# Mutating a minibinder against a DUF177 domain-containing protein

The target was a DUF177 domain-containing protein from Rhodospirillales: MKDNNIANDYLDNSEIELSRIFYLTSLKASRKVNIDILASEAERKLLSIRCSLISLDYLRALVSVEQISPKEILVTGDIKAKTRQDCVVTLEPFSINIKTSFAQHYLTDSNDLDKETLIKEAYKYDSSEILMGDTIELGELITQYLALAIVPYPRSPAADAHMENYSSGIQNDGPFTKLKTLFKNEKI

The starting design was a 63-residue minibinder: MSRREKREMRILLIKLRQAFRKPIKSFVKKHLGNPDAKEDILELIDIFEEIDEIIMEAVLNQQ

The predicted pose of the binder on its target:
């Protein structure tokens, strides 16, 4: 029985929610390239599923790709997003805005370097990655840093206000609905 | 640790973080409105927030 493990480390393009391929040949004309990435509605719908959000209402990344030396590429970016998520205390939806930055170093592969030298260069940069081709998938990089920036257990301001109102201590031992009456009176 | 292993660790930790969300929200939903469970729910969330901070430090740093 042959088993080539079709679900190996490779993901085909149909599984990438946000795809923005950067070609390294773009650095030949300019040592530094700035890219403004705005996710479409369709891309944001797929990303919201991947990130377990109620919705992703806005996603923009301002990315810079720079050749900092013959074999070193630096990608930096600023990500802004608007999300809706469930409050972990009340389970009610609310909005969270995300603003985060990232930097990713790449070492380009060279047939002129032995493996020991590559290992030493890799240890020099804790966040470094060896680039095994002539492209960088900026969309997937943005998506991973967005996912890291999402607060896993968010609490809304309404949850804090609800808790404080409860602790102010309306006692109701009879058929009166103490808390229900308060909620009726706050309707506008 | 190789660069491929660091990227795979980042992806794995993001998936683990997301896998914890669903059971925690299900537990909160089951006990919502129970005043006897309220402090236990908040303590559980605090524990998972501490675990998340450890995971995030591993993803962002080697040290």
């Amino acid at each position: 029985m042959k088993d080539n493990n079709i679900a190996n480390d490779y993901l085909d393009n149909s599984e990438i929610e946000l795809s923005r391929i950067f070609y390294l040949t773009s650095l030949k004309a300019s040592r530094k390239v700035n890219i403004d990435i705005l996710a479409s509605e369709a891309e944001r719908k797929l990303l919201s599923i991947r990130c377990s959000l109620i919705s992703l209402d806005y996603l923009r990344a301002l990315v810079s790709v720079e050749q900092i030396s013959p074999k070193e590429i630096l990608v930096t970016g600023d990500i802004k997003a608007k999300t809706r998520q469930d409050c972990v205390v009340t389970l009610e939806p609310f909005s969270i805005n995300i603003k985060t930055s990232f930097a990713q170093h790449y070492l380009t592969d060279s047939n002129d370097l032995d493996k020991e030298t590559l290992i030493k260069e890799a240890y020099k940069y804790d966040s470094s990655e060896i680039l095994m081709g002539d492209t960088i998938e900026l969309g997937e990089l943005i998506t991973q840093y967005l996912a890291l920036a999402i607060v896993p257990y968010p609490r809304s301001p309404a949850a804090d206000a609800h808790m404080e109102n409860y602790s102010s201590g309306i006692q109701n031992d009879g058929p009166f609905t103490k808390l229900k009456t308060l909620f009726k009176n706050e309707k506008i | 640790m190789s660069r491929r292993e660091k990227r795979e660790m980042r992806i794995l930790l993001i998936k683990l973080r997301q896998a914890f969300r669903k059971p925690i929200k299900s537990f909160v939903k089951k006990h919502l409105g129970n005043p006897d469970a309220k402090e236990d729910i908040l303590e559980l969330i605090d524990i998972f927030e501490e675990i998340d901070e450890i995971i995030m430090e591993a993803v962002l740093n080697q040290q």

The binder's two helices lay along an extended site. Helix 1 ran from target Glu129, past Gln144, Leu148 and Cys51, to a hydrophobic loop bearing Val88, Val89 and Leu91. Helix 2 met target Met163 and Arg155, and both helices touched target Pro152 and Tyr153.

All structures and outcomes here were computed, not measured, with each effect derived by comparing predicted interfaces. Each design was made from the best one so far, called the parent, and compared with it.

## Design 1: K29L, L32I, D52W

Binder Lys29 in helix 1 rested against target Leu91, loop residue Leu32 grazed target Val89 to Leu91, and Asp52 in helix 2 met target Pro152. The design ranked far worse and was dropped. It could not be placed reliably on the target, so no contacts explained the loss.

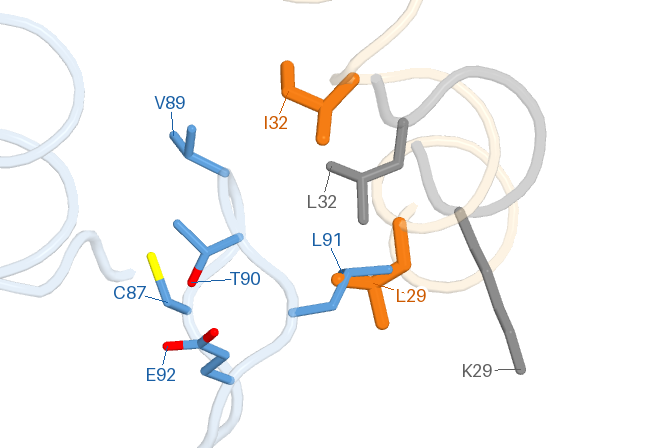
L32I and K29L overlaid on the parent's pose near target Val89, Thr90 and Leu91, with old side chains gray, new ones orange and target residues blue. Only one of the repeated predictions is pictured each time, with dashes for its possible hydrogen bonds; the text goes by what most predictions agree on, which may be fewer bonds.

## Design 2: I11L, Q18I, K38M

In helix 1, Ile11 brushed target Gln144 and Gln18 hydrogen-bonded to the backbone of target Arg50. In helix 2, Lys38 touched target Met163. The mutations were predicted to strengthen binding, and the design became the parent. Leu11 settled against Gln144 and Ile18 against target Arg50 and Cys51, while Met38 only skimmed target Val89. Closer nonpolar packing along helix 1 may have outweighed the lost hydrogen bond.

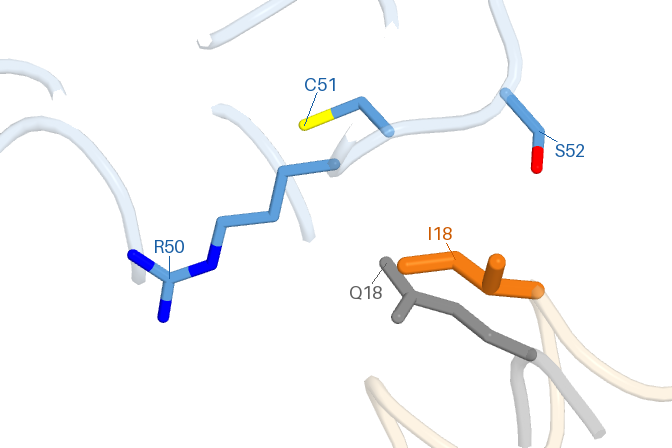
Q18I beside target Arg50, Cys51 and Ser52.

## Design 3: L11N, I14R, V28F

Along helix 1, Leu11 contacted target Gln144, Ile14 lay against target Gln144, Ala147 and Leu148, and Val28 met target Leu91. This combination ranked far worse and was discarded. No dependable pose emerged. Polar groups on a packing face, or the bulky phenylalanine, may have disrupted the fit.

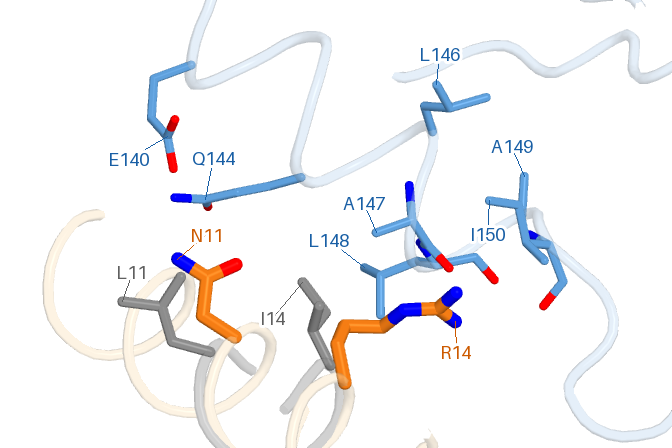
I14R and L11N overlaid on the parent's pose near target Gln144, Ala147 and Leu148.

## Design 4: K29A

Binder Lys29, which leaned on target Leu91, was shortened to alanine. This ranked better and was carried forward. Ala29 hardly reached Leu91, while binder Arg10 gained contact with target Tyr145. Removing a charge beside a hydrophobic loop may have helped.

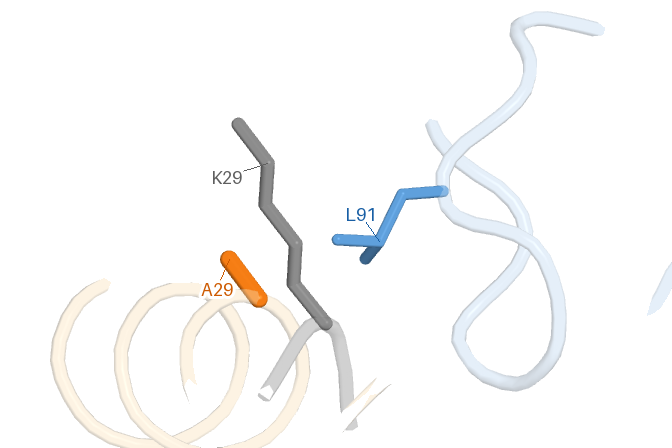
K29A beside target Leu91.

## Design 5: R10K, E39D, D40R

Arg10 in helix 1 lay against target Tyr145 and Leu148. In helix 2, Glu39 grazed target Tyr166 and Asp40 touched target Pro175. Binding was predicted to weaken greatly, so the parent stayed. The pose shifted: Lys10 kept only Leu148, Asp39 met target Ile170, and Arg40 had no stable partner. Helix 2 also lost packing with target Phe176 and Leu179 and a salt bridge to target Lys180, which plausibly contributed.

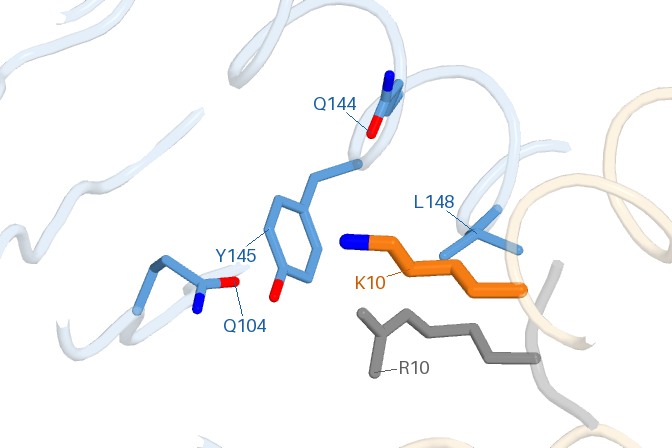
R10K with target Gln144, Tyr145 and Leu148.

## Design 6: R3K, I24L, I51E

Arg3 and Ile24 in helix 1 contacted target His105 and Tyr153, respectively, and Ile51 in helix 2 met target Phe183. The design ranked far worse and was set aside. Its placement was uncertain. A carboxylate would suit Phe183 poorly, but that mutation was not tested alone.

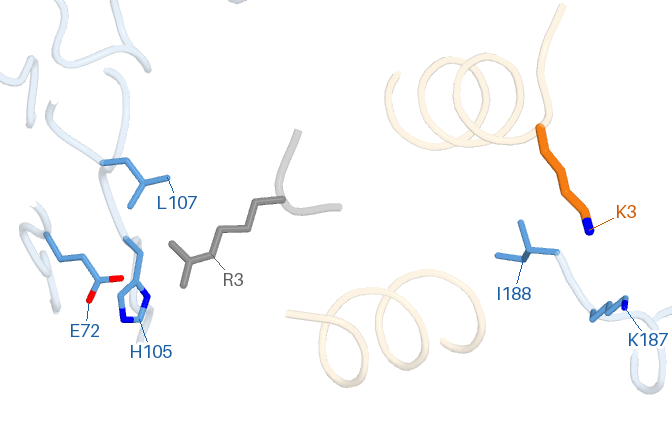
R3K overlaid on the parent's pose near target His105 and Leu107.

## Design 7: V28N, P35K

Binder Val28 sat against target Leu91, while Pro35, early in helix 2, had no lasting contact. The pair ranked worse and was not kept. Asn28 hydrogen-bonded to the backbone of target Val88, and Lys35 reached target Tyr166. The new bond perhaps failed to repay the loss of hydrophobic contact with Leu91.

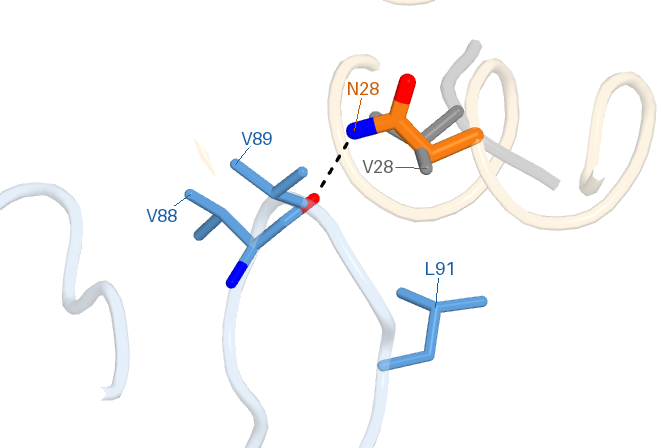
V28N beside target Val88, Val89 and Leu91.

## Design 8: I45Y

Ile45, midway along helix 2, touched target Tyr153. Tyrosine here was predicted to weaken binding sharply, and isoleucine stayed. Tyr45 contacted target Val88 and Tyr153 and hydrogen-bonded to the Val88 backbone, so the contacts did not explain the result. The ring may have been too large for this space.

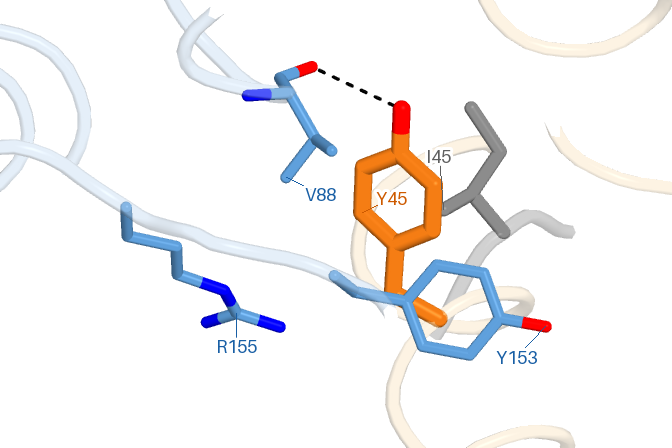
I45Y among target Val88, Tyr153 and Arg155.

## Design 9: F20N, P23L, P35K, L60M

Phe20 in helix 1 only brushed target Tyr153. Binder Pro23 in the same helix, Pro35 and loop residue Leu60 had no consistent target partners. Together the mutations ranked better, giving a new parent. Asn20 lay against Tyr153 and hydrogen-bonded to it, Lys35 grazed target Tyr166, and Leu23 and Met60 remained unengaged. The new bond may have helped, as may removing prolines from helices, but these effects were not separated.

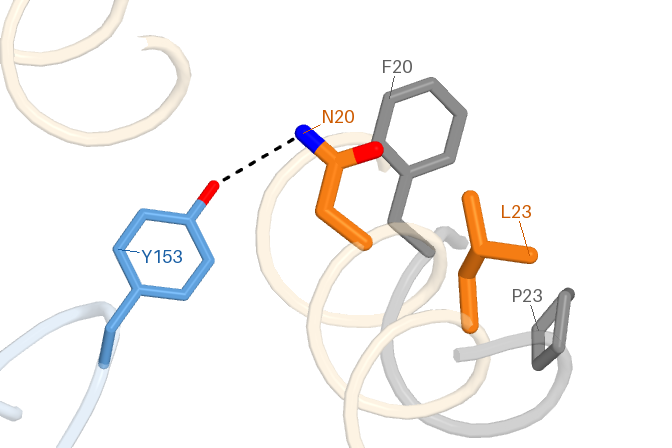
F20N and P23L with target Tyr153.

## Design 10: K35T, L42V, D52S

In helix 2, Lys35 skimmed target Tyr166, Leu42 spanned target Val89 and Met163, and Asp52 met target Pro152. Predicted binding weakened, and the parent was retained. Thr35 rested on Tyr166, but Val42 kept only Met163 and Ser52 scarcely reached Pro152. The shorter side chains at 42 and 52 may have left gaps.

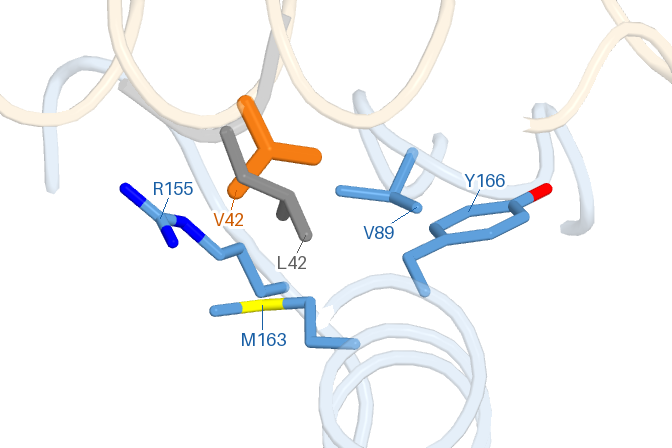
L42V with target Val89, Met163 and Tyr166.

## Design 11: R3K, L42E, I45Y, I47K

Binder Arg3 lay along target Ser128 to Ile130, hydrogen-bonding to the Ser128 backbone. In helix 2, Leu42 touched target Val89 and Met163, Ile45 grazed the area around target Tyr153, and Ile47 nestled among target Phe176, Leu179, Lys180 and Phe183. The design ranked far worse and was rejected. It had no trustworthy pose. Charges at two hydrophobic contacts were probably costly, although I45Y had already caused a large drop alone.

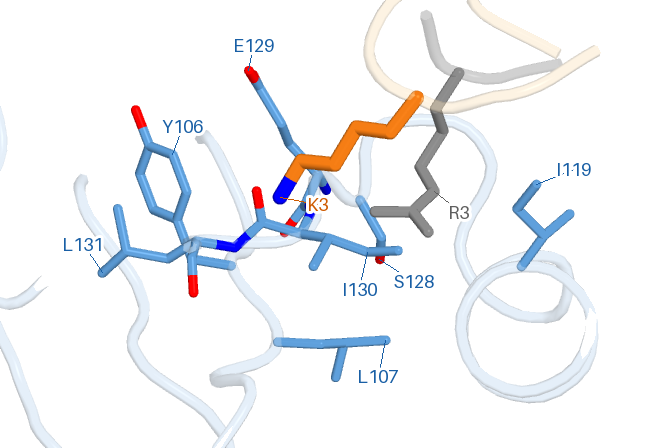
R3K overlaid on the parent's pose near target Ser128, Glu129 and Ile130.

## Design 12: R21N, L32M

Arg21 in helix 1 hydrogen-bonded to the backbones of target Cys51 and Pro152 and touched target Val88 and Tyr153. Leu32 in the binder's loop had no regular contact. The pair was predicted to strengthen binding and entered the parent. Asn21 kept the Pro152 bond and Tyr153 contact, while Met32 reached target Thr90 and Leu91. Flexible methionine may have added useful packing while asparagine preserved a bond with a less mobile side chain.

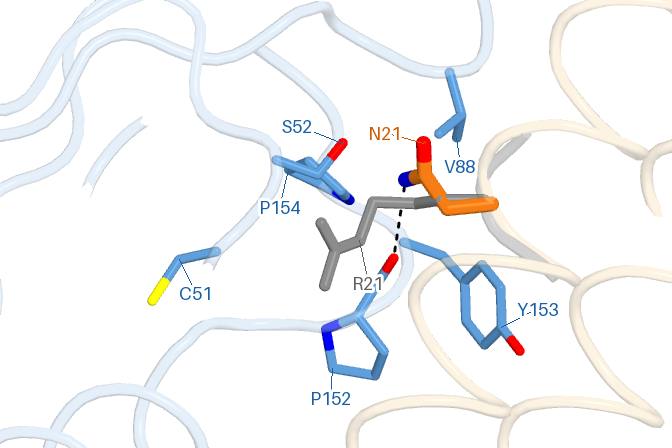
R21N with target Cys51, Pro152 and Tyr153.

## Design 13: L11P, D40W, D52T

Binder Leu11 rested on target Gln144, Asp40 brushed target Gly174 to Phe176, and Asp52 lightly touched target Pro152. Ranking far worse, this design was dropped. None of the new residues held a contact, and binder Arg17 and Asn20 lost their hydrogen bonds to target Leu148 and Tyr153. Proline, which lacks a backbone amide hydrogen, may have distorted helix 1.

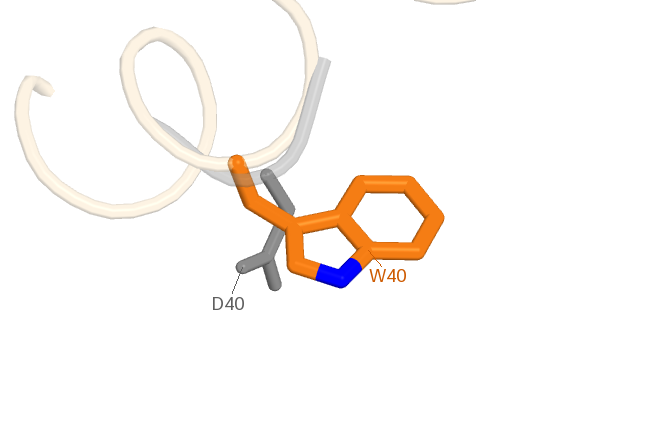
D40W with the parent overlaid on the new pose and no target residue near enough to draw.

## Design 14: I24L, Q63N

Binder Ile24 grazed target Val88, and the terminal Gln63 touched target Ala103 and hydrogen-bonded to its backbone. The ranking was essentially unchanged, so the parent stayed. Leu24 met target Tyr153, while Asn63 lost Ala103. Either the changes offset each other or neither mattered much.

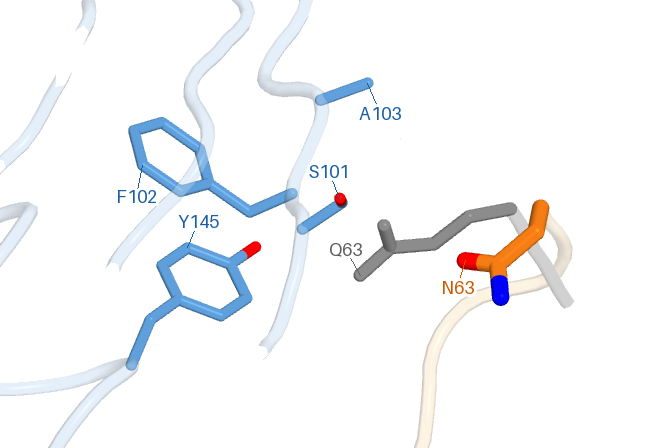
Q63N with target Phe102, Ala103 and Tyr145.

## Design 15: K15R, E39D

Lys15 in helix 1 had no persistent target contact, and binder Glu39 lay against target Tyr166. Predicted binding stayed about the same, and neither mutation was kept. Arg15 remained free, and Asp39 only skimmed Tyr166. Both mutations preserved charge, which may explain the tolerance.

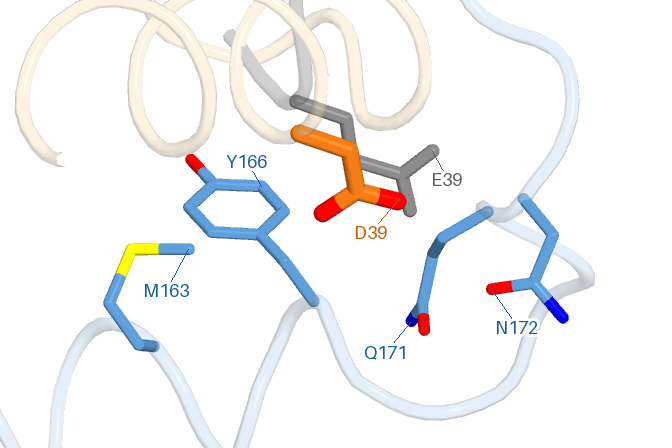
E39D with target Met163, Tyr166 and Asn172.

## The final design

Design 12 was the best overall and ranked far better than the start, with a confidently predicted interface. It carried I11L, Q18I, F20N, R21N, P23L, K29A, L32M, P35K, K38M and L60M.

Its sequence was: MSRREKREMRLLLIKLRIANNKLIKSFVAKHMGNKDAMEDILELIDIFEEIDEIIMEAVMNQQ

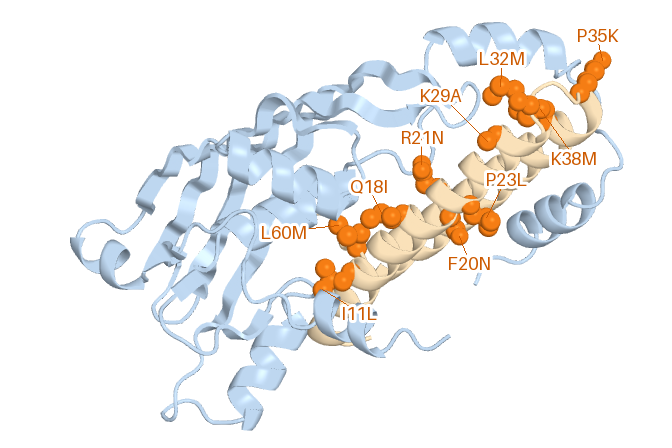
The final complex, with the target pale blue, the binder pale orange and side chains that differ from the start as orange spheres.

## What this target wants from a binder

On helix 1 and the following loop, the predictions favored nonpolar side chains: Leu11 and Ile14 against target Gln144 to Leu148, Ile18 against target Cys51, and Val28 and Met32 against target Leu91. Alanine at 29 was the only gain isolated by a single mutation. Binder Arg17, Asn20 and Asn21 supplied hydrogen bonds to target Leu148, Tyr153 and Pro152, respectively.

On helix 2, the favored design kept Leu42 against target Met163, Ile45 and Phe48 against target Tyr153, and Leu44, Ile47 and Ile51 along target Phe176 to Phe183. Complementary charges accompanied this packing: binder Lys6, Arg7 and Lys25 paired with target Asp126, Glu129 and Asp86, while binder Asp46 and Glu49 paired with target Arg155.

The clearest thing to avoid was tyrosine at binder position 45. With less certainty, because the mutations came in groups, the predictions also disfavored charges at 14, 42, 47 and 51, proline or asparagine at 11, lysine at 3 or 10, and the tested replacements of Val28 and Asp52.